Q: The target is adenylylsulfate kinase from Bacteria, and the binder is a 71-residue minibinder.
Target sequence: MFVLLLTGPPGAGKSSVLTALHDRLGEAGVSNAMIEVDELERCYPPLGTERAIAHVGMLCASYREAGYELLFLTATVEDDDYGHALLAATGAEGHLLARLEADPDTLRTRIVEREPAGWAGLDDLVEASQLLAGSMPTLSGVDVVLSTEGRDPESVADDLEAALRERSPALLAVGVQSSDH
Starting binder sequence: MNILKLITVRRLYVFVSLARWLRKALESGDDERARRFYRDILEEFRVKEGFSVEEIRETLREKFGITDFPE

Predicted complex (target, then binder):
């Protein structure tokens, strides 16, 4: 199993870009699955980060058993310890760590358009995203950095597909054979 | 002090949700829910993350207008 971990500040386009990649690969007959890691902590009572990471491991193991060889994870990775814990939990044999970026004003605009009007955390989320845009370049182990500024999600997904193909063309192999195990 | 500047985005969503539910419970006079949500905030941000009660209360006052703490 190979994992693409896609990170970036809120509003950078992680979900849209991976959705575009998933749709393109699915249309081409390339087996893949997506996990939006941040959604796994949307719990009441609060779940806790350690259990959410364990759930990533359980989902990855289940997809592996079902025959998926290529997984896409989105996560807001704010430090190396969290990113390393996620990748370790996947049990992946190889990985690509990709980081999306956009201008601070673009991050603000995208967050404001996405979140409910009057949401009490809106201003704090925008501020956190802009601070992360400044600090995420210090993350280690990032294999590819892509700007989403002024780009369609499909165009950015093309660059991710190219990066996967460069790592190994076999990752993008078409076929029922990869699902038959 | 605004502790929201000191926590991760994942934790920010947790705090904001609990604080909003606490505020709604206080506004509706649901004392049992208000105590529960306030205890959840203390468990997550005092016990697990090490913020003081006063830092948490100040953030609740400044960002959410909460002035009555149900204990």
């Amino acid at each position: 199993m190979f994992v693409l971990l896609l990170t970036g500040p809120p509003g950078a386009g992680k979900s849209s870009v991976l959705t575009a990649l998933h749709d393109r690969l699915g249309e081409a007959g390339v087996s893949n699955a997506m996990i939006e890691v941040d959604e796994l902590e949307r719990c009441y009572p609060p779940l806790g980060t350690e259990r959410a990471i364990a759930h990533v491991g359980m989902l990855c193991a289940s997809y592996r058993e079902a025959g998926y060889e290529l997984l896409f994870l989105t996560a807001t990775v704010e430090d190396d310890d969290y990113g390393h814990a996620l990748l370790a939990a996947t049990g992946a044999e190889g990985h690509l760590l990709a980081r999306l970026e956009a201008d601070p004003d673009t991050l603000r605009t995208r967050i404001v358009e996405r979140e409910p009007a009057g949401w009490a955390g809106l201003d704090d989320l925008v501020e956190a995203s802009q601070l992360l845009a400044g600090s995420m370049p210090t993350l280690s182990g990032v294999d590819v950095v892509l700007s989403t500024e002024g780009r369609d999600p499909e165009s950015v997904a093309d660059d991710l597909e190219a990066a996967l193909r460069e790592r190994s063309p076999a990752l993008l192999a078409v076929g029922v054979q990869s699902s038959d195990h | 002090m605004n502790i929201l500047k000191l926590i991760t985005v994942r934790r920010l969503y947790v705090f904001v949700s609990l604080a909003r539910w606490l505020r709604k419970a206080l506004e509706s006079g649901d004392d049992e829910r208000a105590r529960r949500f306030y205890r959840d905030i203390l468990e997550e941000f005092r016990v697990k993350e090490g913020f003081s009660v006063e830092e948490i209360r100040e953030t609740l006052r400044e960002k959410f207008g909460i002035t009555d703490f149900p204990e």
Every claim about binding here, like every structure, comes from computation and not from laboratory measurement. The first round puts isoleucine in place of Val14, tryptophan in place of Val16 and isoleucine in place of Trp21, all on the binder's first helix. How does it compare with the start?

A: The combined change is computed to be unfavorable, so the starting design remains the reference. There, Val14 packs against the target's Pro46, Val16 against Trp119, Ala120 and Gly121, and Trp21 against Tyr44. The new complex is not predicted reliably enough to read its contacts, so the loss can't be pinned on any one substitution. One possibility is that bulky tryptophan fits poorly where valine sat.

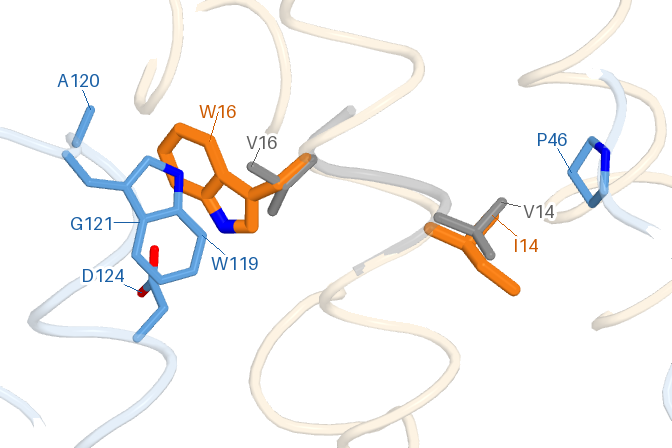
Tryptophan in place of Val16 and isoleucine in place of Val14, near the target's Pro46, Trp119, Ala120, Gly121 and Asp124, with old side chains gray, new ones orange and target residues blue. Only one of the repeated predictions is pictured each time, with dashes for its possible hydrogen bonds; only those that persist from model to model count as bonds in the text.

Q: Next, tyrosine replaces Leu4 in the N-terminal loop, while histidine replaces Leu12 and leucine replaces Arg20 on helix 1. What happens?

A: A large predicted loss, and the reference is unchanged. In it, Leu4 and Leu12 both lie against the target's Asp124, and Arg20 rests on Ala120. The altered complex has no dependable predicted arrangement, so the contacts can't say which substitution matters most. Polar histidine may suit Leu12's place poorly.

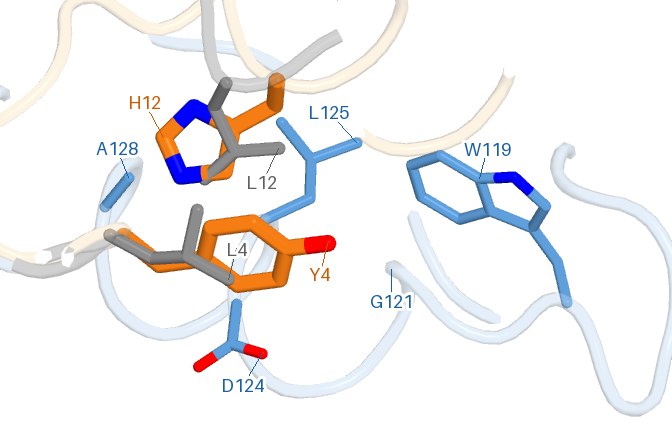
Histidine in place of Leu12 and tyrosine in place of Leu4, near the target's Trp119, Gly121, Asp124, Leu125 and Ala128.

Q: What about glutamate in place of Arg20 on helix 1, together with glutamine in place of Arg36 on helix 2?

A: The predicted effect is positive, and both substitutions are carried forward into the reference. Arg20 only packed on the target's Ala120; Glu20 keeps that contact, and its side chain adds a hydrogen bond to Ala120's backbone. Residue 36 grazes Tyr44 before and after. The new hydrogen bond may contribute, but the two changes are not separated.

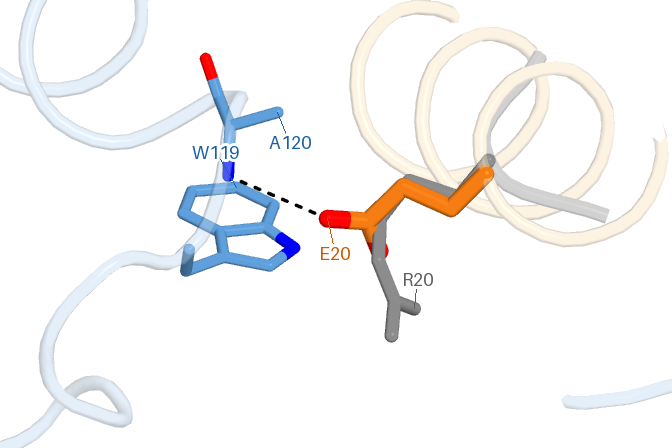
Glutamate in place of Arg20, near the target's Trp119 and Ala120.

Q: Now glutamate replaces Arg10 on helix 1, and methionine replaces Asp40 on helix 2.

A: This pair is predicted to be deleterious, so neither is kept. Arg10 forms a salt bridge with the target's Glu41 and packs on Tyr82; Glu10 instead sits near Asp38 and Glu41, where like charges probably repel. Met40 loses Asp40's hydrogen bond and packing with Tyr44. Val9's contact with Glu78 and Leu18's with Tyr44 also disappear.

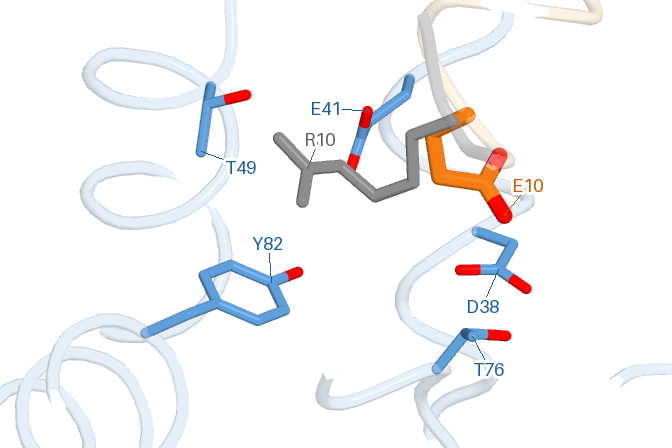
Glutamate in place of Arg10, near the target's Asp38, Glu41, Thr49, Thr76 and Tyr82.

Q: Suppose the same two positions become smaller: alanine in place of Arg10 and glycine in place of Asp40, plus glutamine in place of Asn2 in the N-terminal loop?

A: The round is computed to be strongly unfavorable, and the reference stands. Ala10 still touches the target's Glu41 but has no charge to pair with it, a likely part of the cost. Gln2 loses Asn2's hydrogen bond to Asp124, and Gly40 loses Tyr44. Leu12 gains contact with Leu125, while Val9 lets go of Glu78 and Leu125.

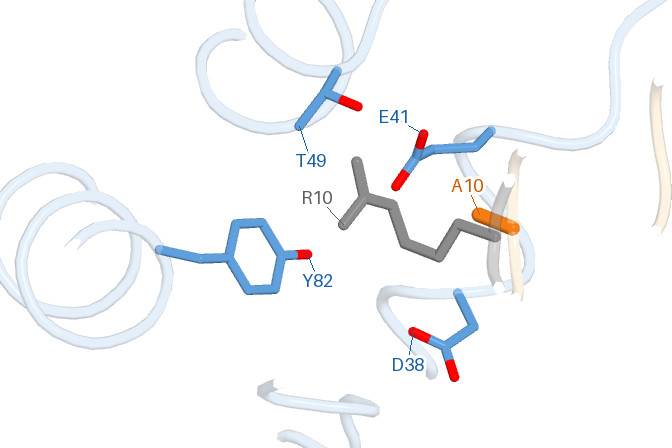
Alanine in place of Arg10, near the target's Asp38, Glu41, Thr49 and Tyr82.

Q: The next round has tyrosine in place of Glu20 and phenylalanine in place of Trp21, both on helix 1, and glutamine in place of Glu44 on helix 2.

A: A predicted loss; all three are dropped. Tyr20 gives up Glu20's hydrogen bond and packing at the target's Ala120, and Phe21 merely brushes Tyr44, where Trp21 packs. Gln44 still rests on Pro46, as Glu44 does. The weakened contacts at 20 and 21 are the likelier source, though the round can't divide the blame.

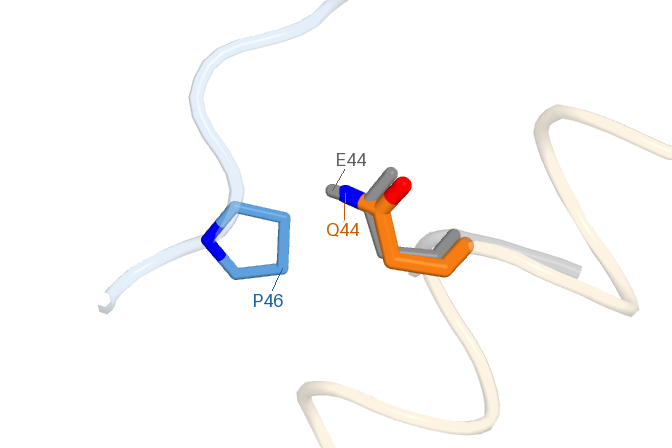
Glutamine in place of Glu44, near the target's Pro46.

Q: And isoleucine in place of both Leu12 and Val14 on helix 1?

A: This is predicted to be neutral, and the reference is left as it was. Ile12 touches the target's Asp124 and Ala128 only lightly, whereas Leu12 packs on Trp119 and Asp124. Ile14 keeps Val14's contact with Pro46, and Val9 picks up Thr76. These small shifts may offset one another, since all the side chains involved are similarly greasy.

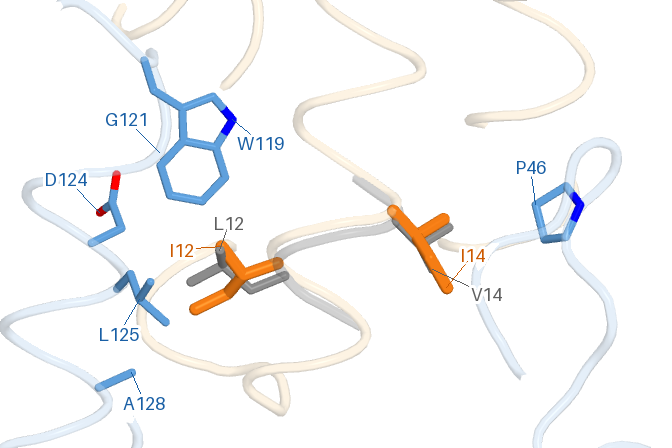
Isoleucine in place of Leu12 and of Val14, near the target's Pro46, Trp119, Gly121, Asp124, Leu125 and Ala128.

Q: Three more helix 1 positions change together: tyrosine in place of Val9, isoleucine in place of Leu18 and valine in place of Trp21.

A: The predicted effect is strongly negative, and none is retained. In the reference, Val9 packs on the target's Pro10, Glu78 and Leu125 and makes a backbone hydrogen bond to Glu78, while Leu18 and Trp21 cover Tyr44. No trustworthy placement emerges for the new complex. Losing the aromatic ring at 21 may hurt, but so may either other change.

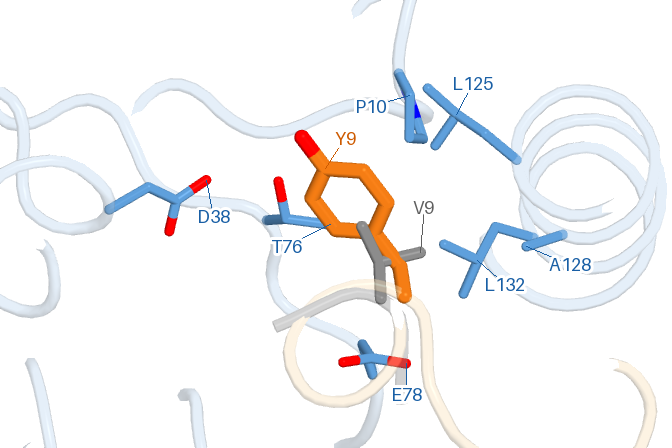
Tyrosine in place of Val9, near the target's Pro10, Asp38, Thr76, Glu78, Leu125, Ala128 and Leu132.

Q: Here valine replaces Ile7 in the N-terminal loop, and isoleucine replaces Val14 and glutamine replaces Ser17 on helix 1.

A: Together they are predicted to be beneficial, and all three join the reference. Yet the contacts explain little: Ile14 packs on the target's Pro46 just as Val14 did, and positions 7 and 17 have no steady target contact either way. Any benefit from those two may lie within the binder itself.

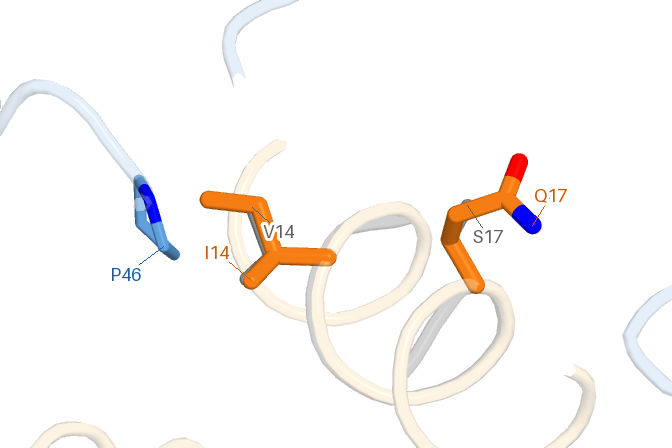
Isoleucine in place of Val14 and glutamine in place of Ser17, near the target's Pro46.

Q: Positions 10 and 40 return, with asparagine in place of Arg10 and phenylalanine in place of Asp40, alongside tryptophan in place of Phe64 on helix 3.

A: The combination is computed to be unfavorable, so the reference does not move. Asn10 hydrogen-bonds to the target's Asp38 and Glu41 but, being uncharged, can't replace Arg10's salt bridge, which may be costly. Phe40 swaps the hydrogen bond to Tyr44 for packing on Tyr44, Pro45 and Pro46. Trp64 stays on Ala120, like Phe64, and Val9 loses Glu78.

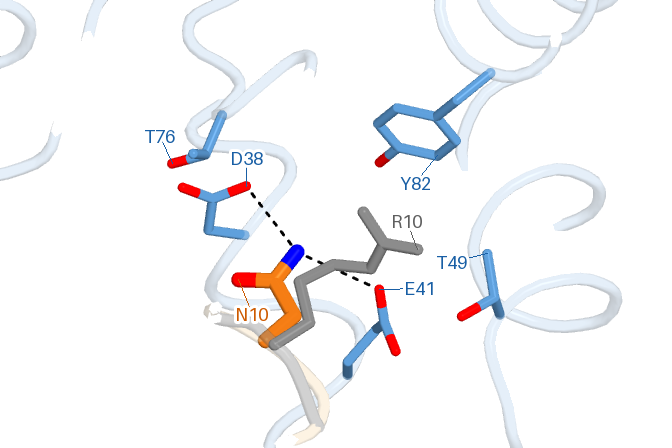
Asparagine in place of Arg10, near the target's Asp38, Glu41, Thr49, Thr76 and Tyr82.

Q: Tyrosine in place of Val9 now appears with different partners on helix 1: leucine in place of Ile14 and phenylalanine in place of Glu20.

A: Another predicted loss, and nothing is adopted. Tyr9 keeps the backbone hydrogen bond to the target's Glu78 and reaches Ala128 and Ser129, Leu14 holds Pro46, and Phe20 packs on Trp119. Arg10 gains contacts too. Against that, Asn2 loses its hydrogen bond to Asp124, Leu12 its packing there, and Lys5 its packing on Glu127. The larger Tyr9 may disturb these neighbors.

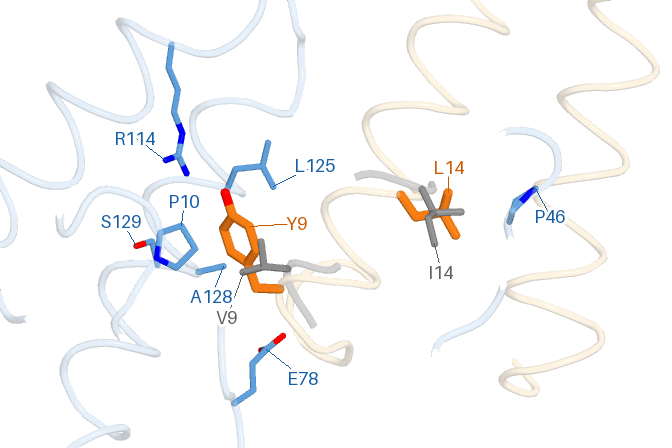
Tyrosine in place of Val9 and leucine in place of Ile14, near the target's Pro10, Pro46, Glu78, Arg114, Leu125, Ala128 and Ser129.

Q: What do proline in place of Met1, arginine in place of Tyr13 on helix 1 and methionine in place of Gln36 on helix 2 do?

A: They are predicted to be deleterious as a set, and the reference holds. Tyr13 hydrogen-bonds to the target's Glu115 and packs on Trp119 and Leu125. Arg13 gains a salt bridge with Glu115 but loses Trp119 and lies near Arg114, whose matching charge probably offsets the gain. Met36 packs on Tyr44 more fully than Gln36; residue 1 touches nothing steadily.

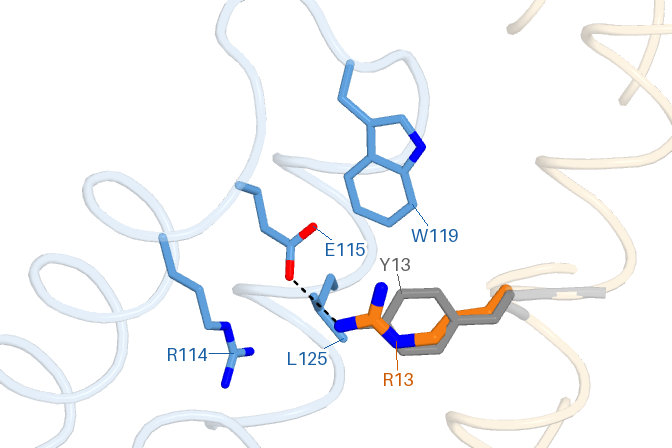
Arginine in place of Tyr13, near the target's Arg114, Glu115, Trp119 and Leu125.

Q: Consider arginine in place of Leu4 in the N-terminal loop, isoleucine in place of Val9 on helix 1 and glutamate in place of Lys63 on helix 3.

A: A large predicted loss, leaving the reference intact. Arg4 does form salt bridges with the target's Asp124 and Glu127, and Ile9 keeps the backbone hydrogen bond to Glu78. But Lys63's salt bridge with Asp124 becomes a meeting of like charges, a probable penalty. Asn2's hydrogen bond to Asp124 and Lys5's packing on Glu127 vanish as well.

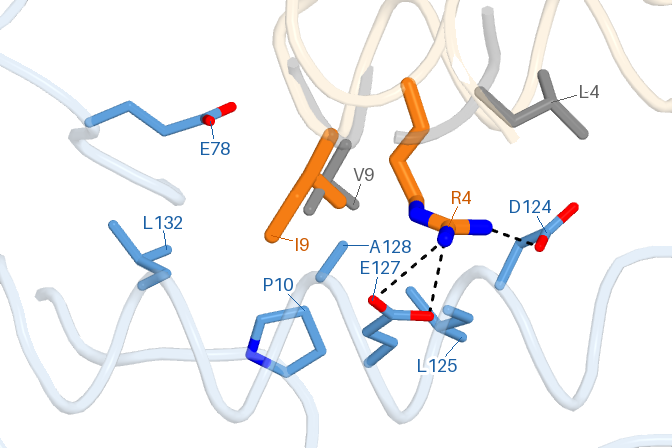
Isoleucine in place of Val9 and arginine in place of Leu4, near the target's Pro10, Glu78, Asp124, Leu125, Glu127, Ala128 and Leu132.

Q: Then arginine in place of Lys5 and serine in place of Thr8, both in the N-terminal loop, with alanine in place of Asp40 on helix 2?

A: The predicted effect is negative, and the reference is kept. Arg5 bridges both Asp124 and Glu127 on the target, where Lys5 pairs only with Glu127. Ser8, however, hardly meets Glu78, and Ala40 hardly meets Tyr44. Alanine can't make Asp40's side-chain hydrogen bond, which may outweigh the extra salt bridge.

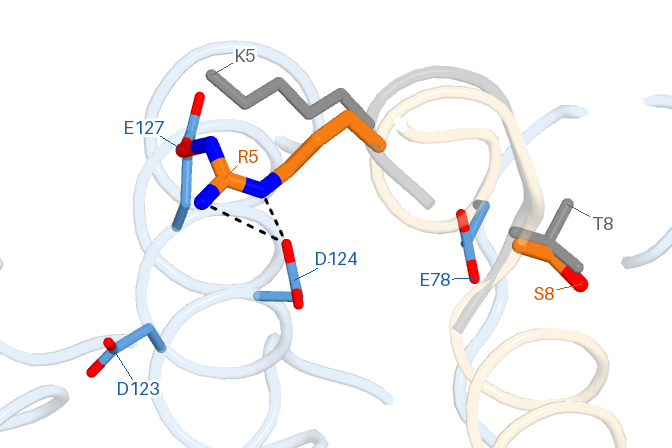
Arginine in place of Lys5 and serine in place of Thr8, near the target's Glu78, Asp123, Asp124 and Glu127.

Q: On helix 1, phenylalanine replaces Tyr13, valine replaces Ile14 and tyrosine replaces Trp21. Where does that land?

A: It is predicted to be neutral, so the reference carries on without these changes. Phe13 loses the hydrogen bond to the target's Glu115 but still packs on Trp119 and Leu125. Val14 stays on Pro46, and Tyr21 stays on Tyr44. Preserved nonpolar and aromatic packing is a plausible reason for so little change.

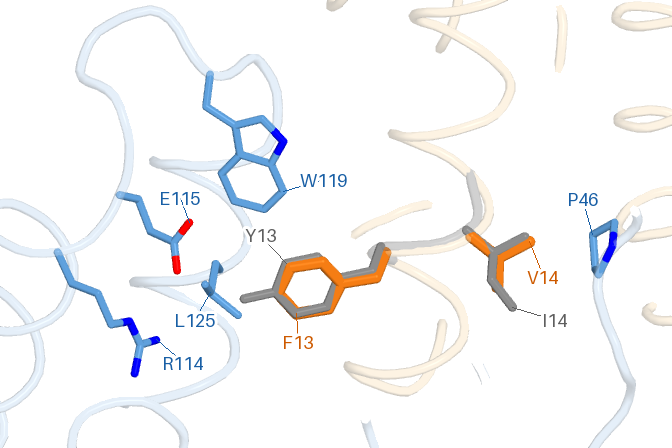
Phenylalanine in place of Tyr13 and valine in place of Ile14, near the target's Pro46, Arg114, Glu115, Trp119 and Leu125.

Q: Lysine in place of Arg10 on helix 1 keeps the positive charge; phenylalanine in place of Leu4 in the N-terminal loop comes with it.

A: The pair is computed to be unfavorable, and both are set aside. Lys10 retains the salt bridge with the target's Glu41 and hydrogen-bonds to Tyr82, and Phe4 still packs on Asp124. The visible loss is Asn2's hydrogen bond to Asp124, perhaps disturbed by the bulkier Phe4 nearby. The contacts don't settle it.

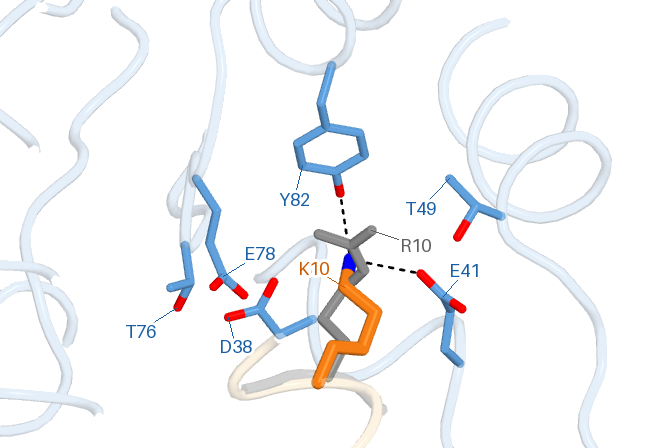
Lysine in place of Arg10, near the target's Asp38, Glu41, Thr49, Thr76, Glu78 and Tyr82.

Q: Isoleucine in place of Leu12 comes back, now with glycine in place of Ala19 on helix 1 and leucine in place of Glu49 in the loop after helix 2.

A: A predicted gain, and all three enter the reference. Ile12 packs on the target's Asp124 as Leu12 did, and residues 19 and 49 have no steady target contact. Elsewhere, Arg10 packs on Glu41 and its side chain hydrogen-bonds to Leu47's backbone, while Lys63 does the same to Ala120's. Val9 loses its packing on Glu78, and Arg10 its packing on Tyr82. Those new hydrogen bonds may help, but no single substitution can be credited.

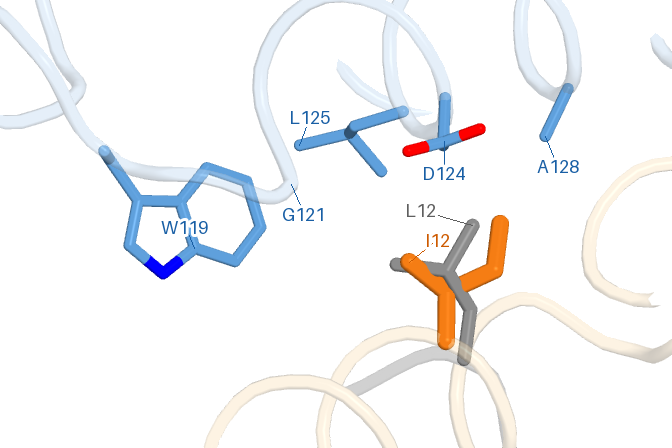
Isoleucine in place of Leu12, near the target's Trp119, Gly121, Asp124, Leu125 and Ala128.

Q: Which design is best overall, and what has changed?

A: It is the reference after that round, predicted to be far better than the start. It carries Val7, Ile12, Ile14, Gln17, Gly19, Glu20, Gln36 and Leu49.
Final binder sequence: MNILKLVTVRRIYIFVQLGEWLRKALESGDDERARQFYRDILEEFRVKLGFSVEEIRETLREKFGITDFPE

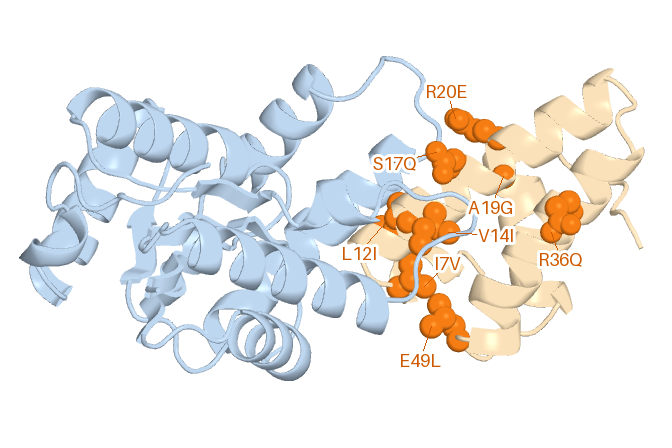
The whole final complex, with the target pale blue, the binder pale orange and the side chains that differ from the start shown as orange spheres.

Q: So what does this target want from a binder?

A: The predictions favor arginine at 10, facing the target's Glu41: glutamate, alanine, asparagine and even lysine all appear in losing rounds, though always with other changes. They favor aspartate at 40, beside Tyr44, with the same caveat. Lys63 suits acidic Asp124, and glutamate there is best avoided. Asn2 is worth protecting, since its hydrogen bond to Asp124 is missing in several unfavorable rounds.

The greasy positions want fitted shapes. Leucine at 4 and valine at 9 outlast every alternative tried. Leucine or isoleucine serves at 12, and valine or isoleucine at 14, against Pro46. Position 13 wants an aromatic ring over Trp119 and Leu125, with its hydrogen bond perhaps optional. Tryptophan or tyrosine suits 21, against Tyr44. At 20, glutamate is favored over arginine, leucine, tyrosine and phenylalanine, although its contact with Ala120 does not persist in the final design.

Avoid negative charge near the target's acidic residues, and don't assume an added salt bridge pays for lost packing. Substitutions away from the interface can accompany gains too, for reasons the contacts don't reveal. Because edits came in groups, these are leanings, not proofs.